Scientist: The feature that stands out on this target is a glutamine, a polar residue in the middle of an otherwise greasy helix face. The target is a carrier domain-containing protein from Robinsoniella sp. RHS, and the binder is a nanobody. Both are numbered sequentially along the chains given here, not by an antibody scheme.
Target sequence: MEGVIGMYERKEIYSIIRNILRTLFGDDYTECDFDSIGENDRIDDLFEVNSIMAIQIIVCFENEMEFELEDEDLTQETVTSLKNLAECYYQRKGNKELT
Starting nanobody: QVQLQESGGGLVQAGGSLRLSCAVSGILSSIRAMYWYRQAPGKQRELVAIITKSGSTHYADSAKGRFTISRDNTKNTVYLQMDNLKPEDTAVYYCNAYRGLEQYWGQGTQVTVSS

This is the structural model for those sequences.
């Protein structure tokens, strides 16, 4: 597995986030087509997301990516869309590789 | 497999305190976050607190300032210290973990706060 640890492609990241949302919300949102969630769709429009649930989404994402974001990223703003969360990951991953 | 077992619930007067424990079996180092949920009768289960592997803590608004989540890795245990308890805190409290997208739940421990 060590040889497969690396940068995720954006499509892969979106698939991972969709699976997290399915895991967290699927039981309550049984008619949602999670595979059809677009990169700019507002997650807080699709689901009831309060502040601590936003953290749960982020932490599940960190677990799947095996990469910890910064404490300042643990906000509802980070998870407003698939694109926002993915960009946060790329920005932090790129910064750590530069330093 | 991960197994979770809560303890420490009970009956307490309003304003009192309880400390819940969640004993974790299995590979704790592969778990990036531990969660406490609660469910009152007739209500949806709600997320109360999160502690990450790095030690960051996060709370629902209803718990902020009154509840403290912590972990002791040497004992493979996560705690929820609940202070200034209110009757609306009455619920079954569950600990929860994710390993990947697989969820693990304890059986729950009852907390009853009398006025």
């Amino acid at each position: 597995m060590e040889g497969v640890i690396g940068m995720y492609e954006r499509k892969e990241i979106y698939s991972i986030i969709r699976n997290i949302l399915r895991t967290l919300f699927g039981d309550d949102y049984t008619e949602c087509d999670f595979d059809s969630i677009g990169e700019n769709d507002r997650i807080d429009d699709l689901f009831e997301v309060n502040s601590i649930m936003a953290i749960q989404i982020i932490v599940c994402f960190e677990n799947e990516m095996e990469f910890e974001l910064e404490d300042e990223d643990l906000t509802q703003e980070t998870v407003t869309s698939l694109k926002n969360l993915a960009e946060c990951y790329y920005q932090r991953k790129g910064n750590k590789e530069l330093t | 497999q991960v197994q979770l077992q809560e303890s420490g619930g009970g009956l307490v007067q309003a304003g009192g305190s309880l400390r819940l424990s969640c004993a974790v079996s299995g590979i704790l180092s592969s778990i990036r976050a531990m969660y406490w949920y609660r469910q009152a009768p007739g209500k949806q289960r709600e997320l109360v607190a999160i502690i990450t592997k790095s030690g960051s803590t996060h709370y629902a608004d209803s718990a902020k300032g009154r509840f403290t989540i912590s972990r002791d890795n040497t004992k493979n245990t996560v705690y929820l210290q609940m202070d200034n308890l209110k009757p609306e805190d009455t619920a079954v409290y569950y600990c929860n973990a994710y390993r990947g997208l697989e969820q693990y739940w304890g059986q729950g421990t009852q907390v009853t706060v009398s006025s």
The glutamine is Gln56. How does the nanobody sit around it?

Colleague: In the model, the binder's Tyr35 packs against target Gln56 and its Tyr37 hydrogen-bonds to it. Binder Ile50 lies against Gln56 and its neighbours Ile52 and Ile55. The third loop, CDR3, reaches Asn19, Ile20 and Leu24 on another helix. Beyond the greasy patch the target turns polar and acidic, with Glu62, Asn63, Glu64 and Glu68. Keep in mind that everything said here about structure or binding comes out of a prediction model; none of it was measured at the bench.

Scientist: Trial 1 is Ala33Gln, in the binder's CDR1. If the binder carried this swap, would its binding to the target get stronger?

Colleague: Yes, it is predicted to get stronger, so Gln33 joins the best design so far. Ala33 packs on the target's Val59. Gln33 keeps that contact and adds a hydrogen bond to Asn63. The likely reason is that a longer, polar side chain can serve both neighbours.

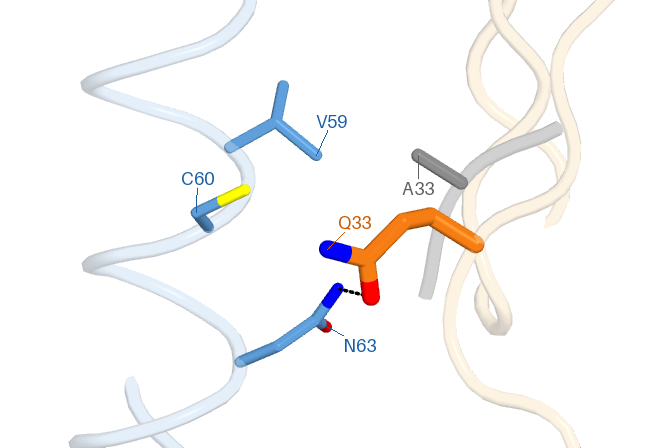
Ala33Gln in close-up, with the old side chain in gray, the new one in orange and target residues Val59, Cys60 and Asn63 in blue. Only one of the repeated predictions is pictured each time, with dashes for its possible hydrogen bonds; the text goes by what most predictions agree on, which may be fewer bonds.

Scientist: Trial 2 is Arg32Lys, next door in CDR1. Would it compromise the binder's hold on the target?

Colleague: Yes, the model expects a weaker hold, and Arg32 stays. The contacts don't explain why: arginine and lysine are both positively charged, and each packs on the target's Asn63.

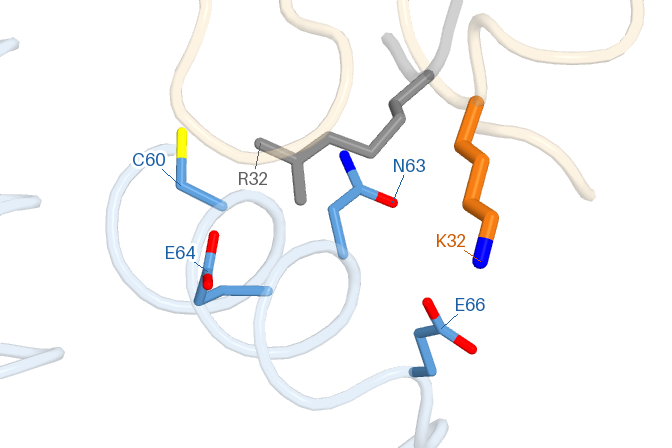
Arg32Lys in close-up, with target residues Cys60, Asn63, Glu64 and Glu66.

Scientist: Trial 3 changes the same residue another way, Arg32His. Where does this variant land relative to the best design so far?

Colleague: Above it, by prediction, so His32 is carried forward. Yet Arg32 packs on Asn63, while His32 has no steady contact with the target at all. The gain can't be read from the contacts, and it is safer to leave it unexplained.

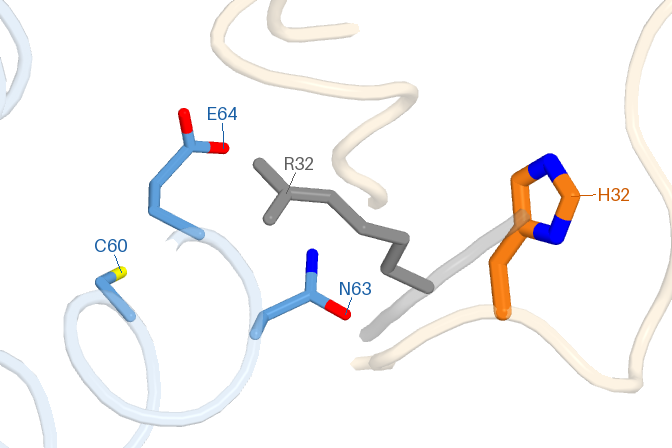
Arg32His in close-up, with target residues Cys60, Asn63 and Glu64.

Scientist: Trial 4 moves to CDR2, the second loop, with Ile50Val. Would binding get stronger?

Colleague: No, it is predicted to weaken greatly, and Ile50 stays. Ile50 packs on the target's Ile52, Ile55 and Gln56. Val50 touches Ile52 and Val59 instead, giving up two of those three. Elsewhere, the binder's Gln103 loses a hydrogen bond to the backbone of Thr23. Valine is smaller, so it probably fills the greasy patch less well.

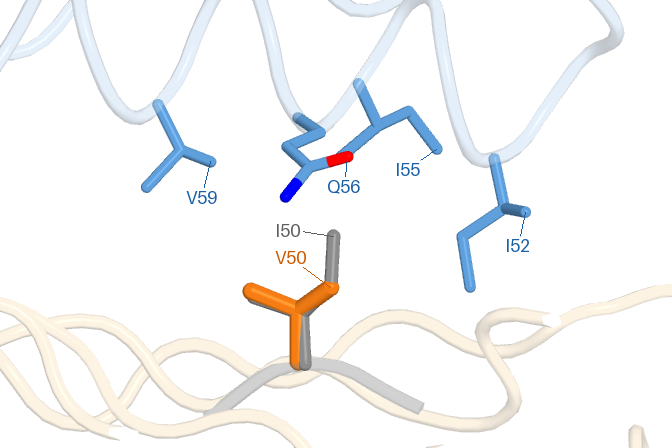
Ile50Val in close-up, with target residues Ile52, Ile55, Gln56 and Val59.

Scientist: Trial 5 is Tyr98Arg, in CDR3. Is the hold likely to suffer?

Colleague: Yes, the prediction is a weaker hold, so Tyr98 remains. Tyr98 packs on the target's Thr23 and Leu24. Arg98 hydrogen-bonds to Thr23 and packs on Cys60, but no longer covers Leu24. A charged chain is probably a poorer partner for this partly greasy spot than an aromatic ring.

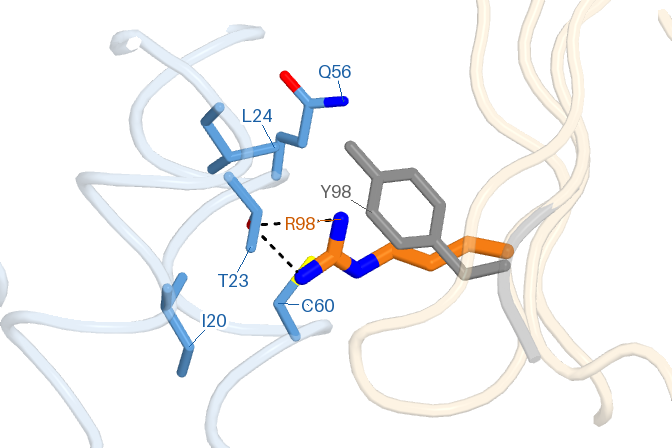
Tyr98Arg in close-up, with target residues Ile20, Thr23, Leu24, Gln56 and Cys60.

Scientist: Trial 6 is Tyr35Arg, at the CDR1 residue that lies on Gln56. Where does it land relative to the best design so far?

Colleague: Far below it, according to the model, and Tyr35 stays. With Arg35 the prediction no longer settles on a trustworthy way of docking, so there are no new contacts to compare. One plausible reason is that arginine brings a positive charge to a place where tyrosine offers a ring.

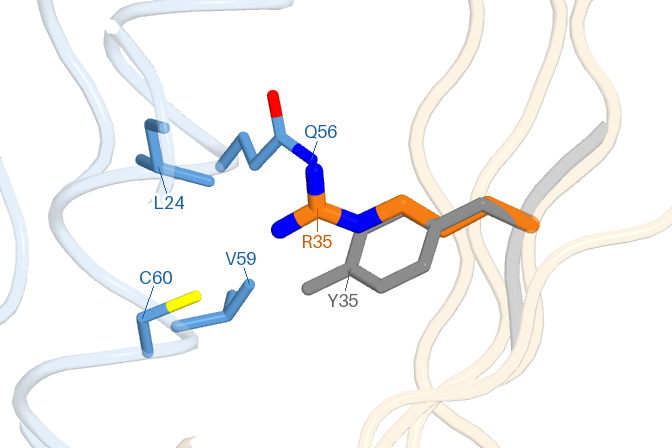
Tyr35Arg in close-up, the variant laid onto the earlier design's pose, with target residues Leu24, Gln56, Val59 and Cys60.

Scientist: Trial 7 returns to CDR2 with Ile50Lys. Does the binder gain strength?

Colleague: No, a severe weakening is predicted, and Ile50 is kept. Its packing on Ile52, Ile55 and Gln56 has no reliable replacement, because the model can't place the Lys50 variant with confidence. Burying a charge against two isoleucines is probably costly.

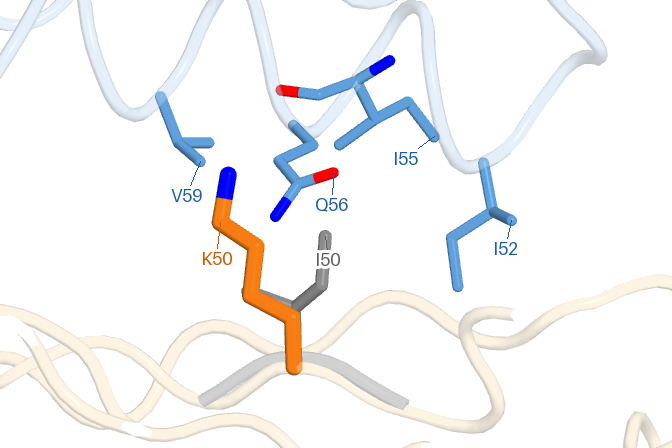
Ile50Lys in close-up, the variant laid onto the earlier design's pose, with target residues Ile52, Ile55, Gln56 and Val59.

Scientist: Trial 8 is Leu101Trp, in CDR3. Would this swap compromise the hold?

Colleague: Unlikely; the predicted hold stays about the same, and the best design so far keeps Leu101. Leucine packs on the target's Asn19, Ile20 and Glu64. Trp101 keeps all three, adds Ile16, and its backbone hydrogen-bonds to Thr23. The larger ring seems to fit, but the extra contacts bring no clear predicted benefit.

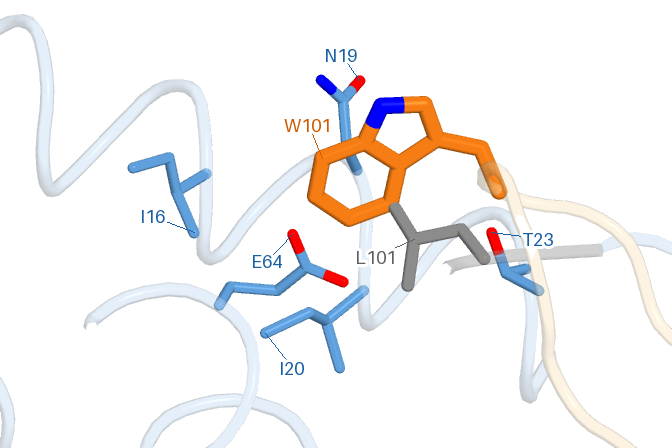
Leu101Trp in close-up, with target residues Ile16, Asn19, Ile20, Thr23 and Glu64.

Scientist: Trial 9 is Tyr35Trp, which keeps an aromatic ring over Gln56. Where does it land?

Colleague: Far below the best design so far, again by prediction, so Tyr35 stays. The packing on Gln56 is replaced by no dependable pose. Since tryptophan is aromatic too, a ring alone is evidently not enough for the model. Tryptophan's greater bulk may be the trouble here.

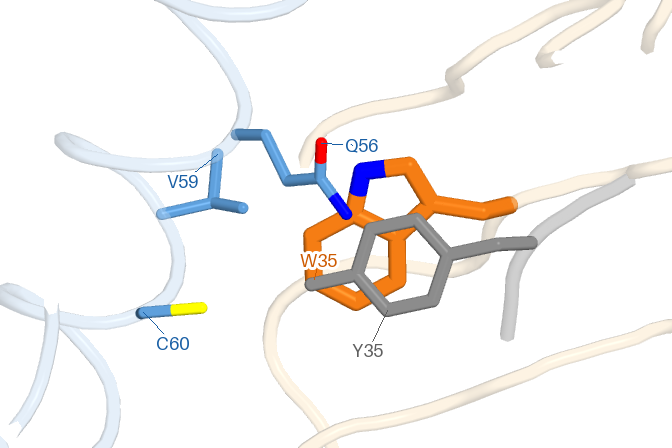
Tyr35Trp in close-up, with target residues Gln56, Val59 and Cys60.

Scientist: Trial 10 goes the other way in size at CDR3, with Leu101Val. Stronger binding?

Colleague: No, weaker, the model suggests, and Leu101 remains. Leucine's packing on Asn19, Ile20 and Glu64 shrinks to a light touch on Asn19 and Thr23. The binder's Gln33 picks up packing on Asn63, which evidently doesn't make up for it. Valine is probably too short to fill this spot.

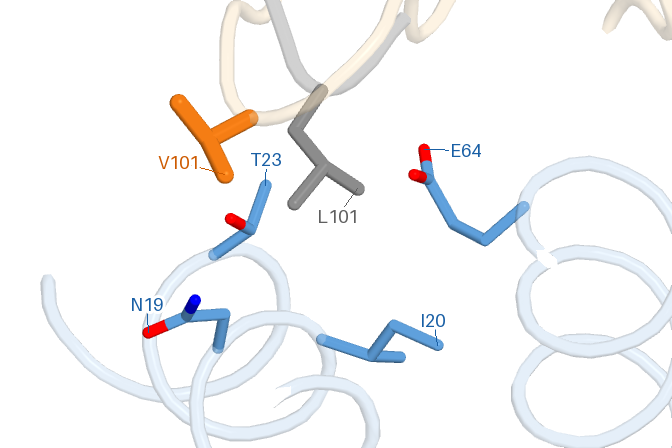
Leu101Val in close-up, with target residues Asn19, Ile20, Thr23 and Glu64.

Scientist: Trial 11 is Ile50Thr, close to valine in size but more polar. Is the hold at risk?

Colleague: Yes, heavily compromised in the prediction, so Ile50 is retained. The contacts with Ile52, Ile55 and Gln56 give way to a variant with no convincing docked position. Threonine is both smaller and more polar than isoleucine, and either could hurt against a greasy surface.

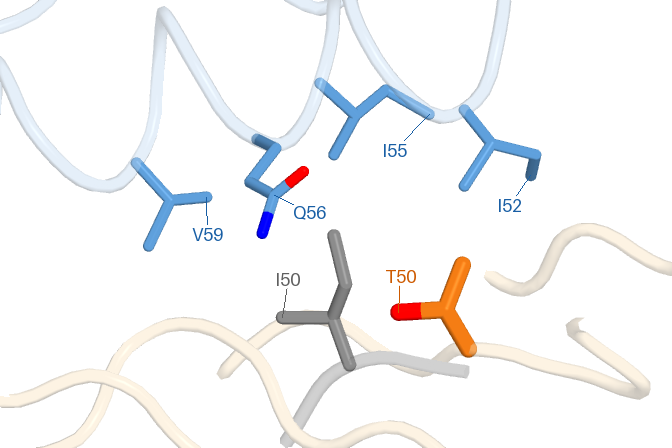
Ile50Thr in close-up, with target residues Ile52, Ile55, Gln56 and Val59.

Scientist: Trial 12 is Ile50Phe, greasy and larger. Where does that one land?

Colleague: Far below the best design so far, as modelled, and Ile50 holds its place. Here too, the packing on Ile52, Ile55 and Gln56 is lost without a confident arrangement to replace it. Phenylalanine is greasy enough, so its size is the likelier problem.

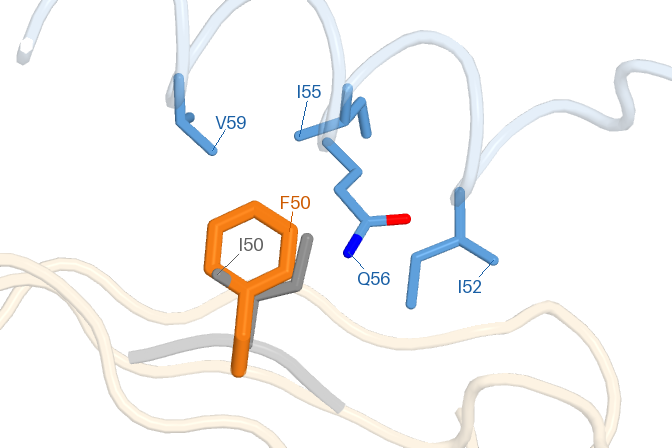
Ile50Phe in close-up, the variant laid onto the earlier design's pose, with target residues Ile52, Ile55, Gln56 and Val59.

Scientist: Trial 13 revisits CDR1 with Gln33Met, similar in length but nonpolar. Would binding get stronger?

Colleague: No, much weaker by prediction, so Gln33 stays. Gln33 packs on Val59 in the best design so far, whereas the Met33 variant has no pose the model trusts. Methionine could suit Val59, so the loss may reflect the missing polar group, with Asn63 close by.

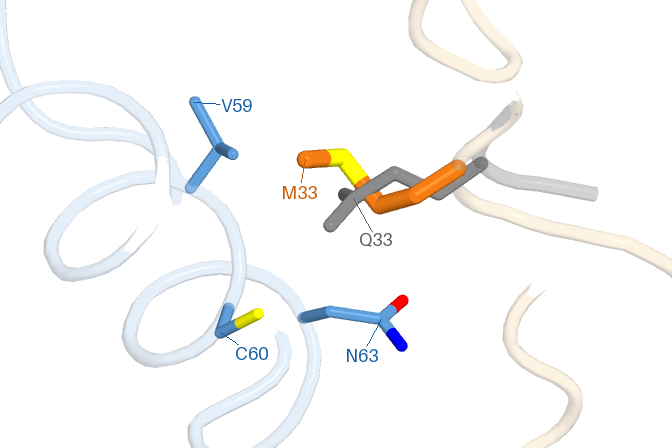
Gln33Met in close-up, the variant laid onto the earlier design's pose, with target residues Val59, Cys60 and Asn63.

Scientist: Trial 14 is Ser56Arg, in the binder's CDR2. Would it compromise the hold?

Colleague: Unlikely; the hold is predicted to tighten, and Arg56 enters the best design so far. Ser56 makes no steady contact with the target. Arg56 forms salt bridges with Glu62 and Glu68 and also packs on Glu68. A positive charge facing two negative ones is the natural explanation.

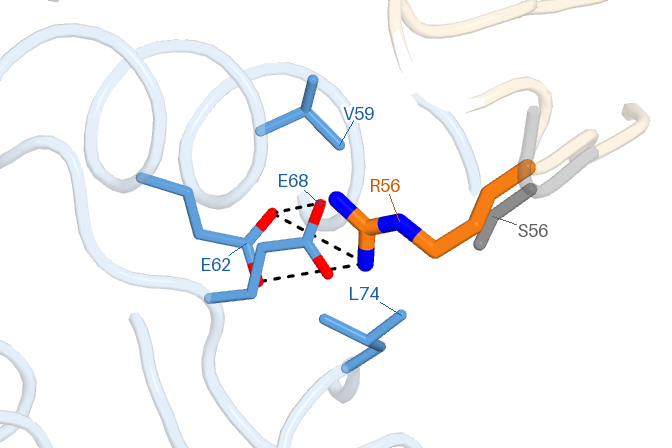
Ser56Arg in close-up, with target residues Val59, Glu62, Glu68 and Leu74.

Scientist: Trial 15 takes that new residue and trims it, Arg56Ala. Where does it land?

Colleague: Below the best design so far, in the model's estimate, so Arg56 stays. Ala56 has no steady contact, and both salt bridges go. The binder's Ser54 also loses a hydrogen bond to Glu68. That fits the idea that the charge at position 56 is useful.

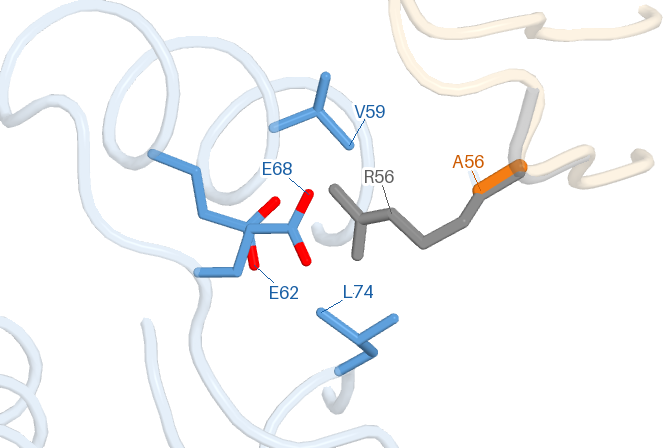
Arg56Ala in close-up, with target residues Val59, Glu62, Glu68 and Leu74.

Scientist: Trial 16 is Gly100Asp, in CDR3. Does binding get stronger?

Colleague: Yes, stronger by prediction, and Asp100 is carried forward. The residue itself does little: Gly100 lightly touches Asn63 and Glu64, and Asp100 only Glu64, another acid. The gains are nearby. Tyr98 now packs on Cys60 and hydrogen-bonds to Glu64, and the backbone of Leu101 hydrogen-bonds to Thr23. The benefit may therefore be indirect, though the contacts can't settle it.

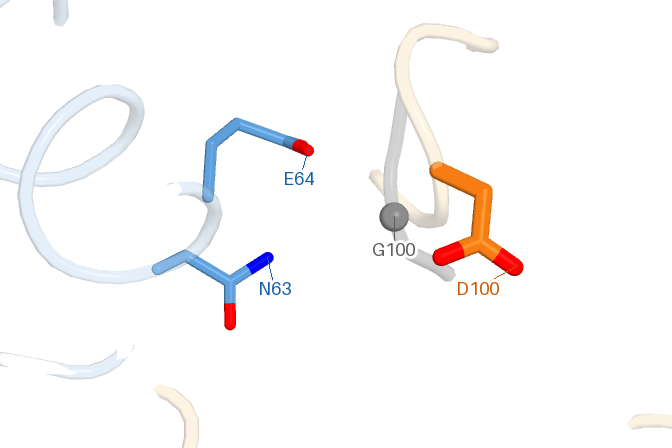
Gly100Asp in close-up, with target residues Asn63 and Glu64.

Scientist: So which design comes out best overall?

Colleague: The one from trial 16, carrying Ala33Gln, Arg32His, Ser56Arg and Gly100Asp together. It is predicted to bind far better than the starting nanobody, with a confidently modelled interface.
Best design: QVQLQESGGGLVQAGGSLRLSCAVSGILSSIHQMYWYRQAPGKQRELVAIITKSGRTHYADSAKGRFTISRDNTKNTVYLQMDNLKPEDTAVYYCNAYRDLEQYWGQGTQVTVSS

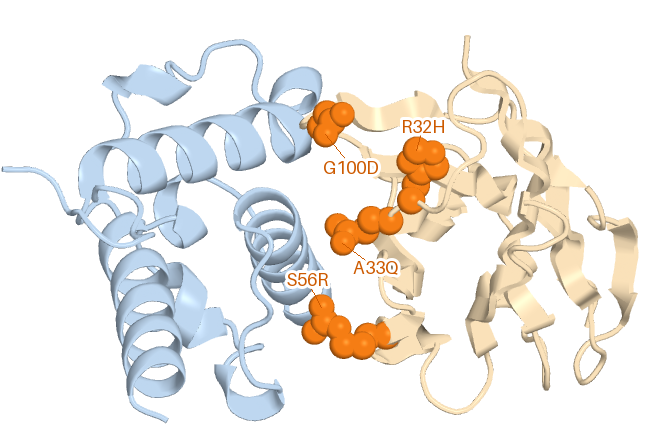
The whole final complex, with the target in pale blue, the binder in pale orange and the side chains that differ from the start as orange spheres.

Scientist: What does this target want from a binder, then?

Colleague: The predictions favor a snug, greasy centre with charge kept to the rim. At binder position 50, facing Ile52, Ile55 and Gln56, they favor isoleucine; valine, threonine, lysine and phenylalanine all fall far behind, so avoid smaller, polar, charged or bulkier replacements there. Position 35, over Gln56, favors tyrosine, and neither arginine nor tryptophan substitutes for it. At position 101, by Asn19 and Ile20, a leucine or a tryptophan serves about equally well, while valine looks too small. Position 98, near Thr23 and Cys60, favors tyrosine over arginine.

Around that centre, position 33 favors glutamine, beside Val59 and Asn63, over alanine and especially methionine. Position 56 favors arginine, which can pair with Glu62 and Glu68; alanine there gives that up. Two preferences come without a clear mechanism: histidine at position 32, ahead of arginine, which in turn beats lysine, and aspartate at position 100, where the help seems to come through neighbouring residues. Treat those two as leads to test, and the rest as predictions that still need an experiment.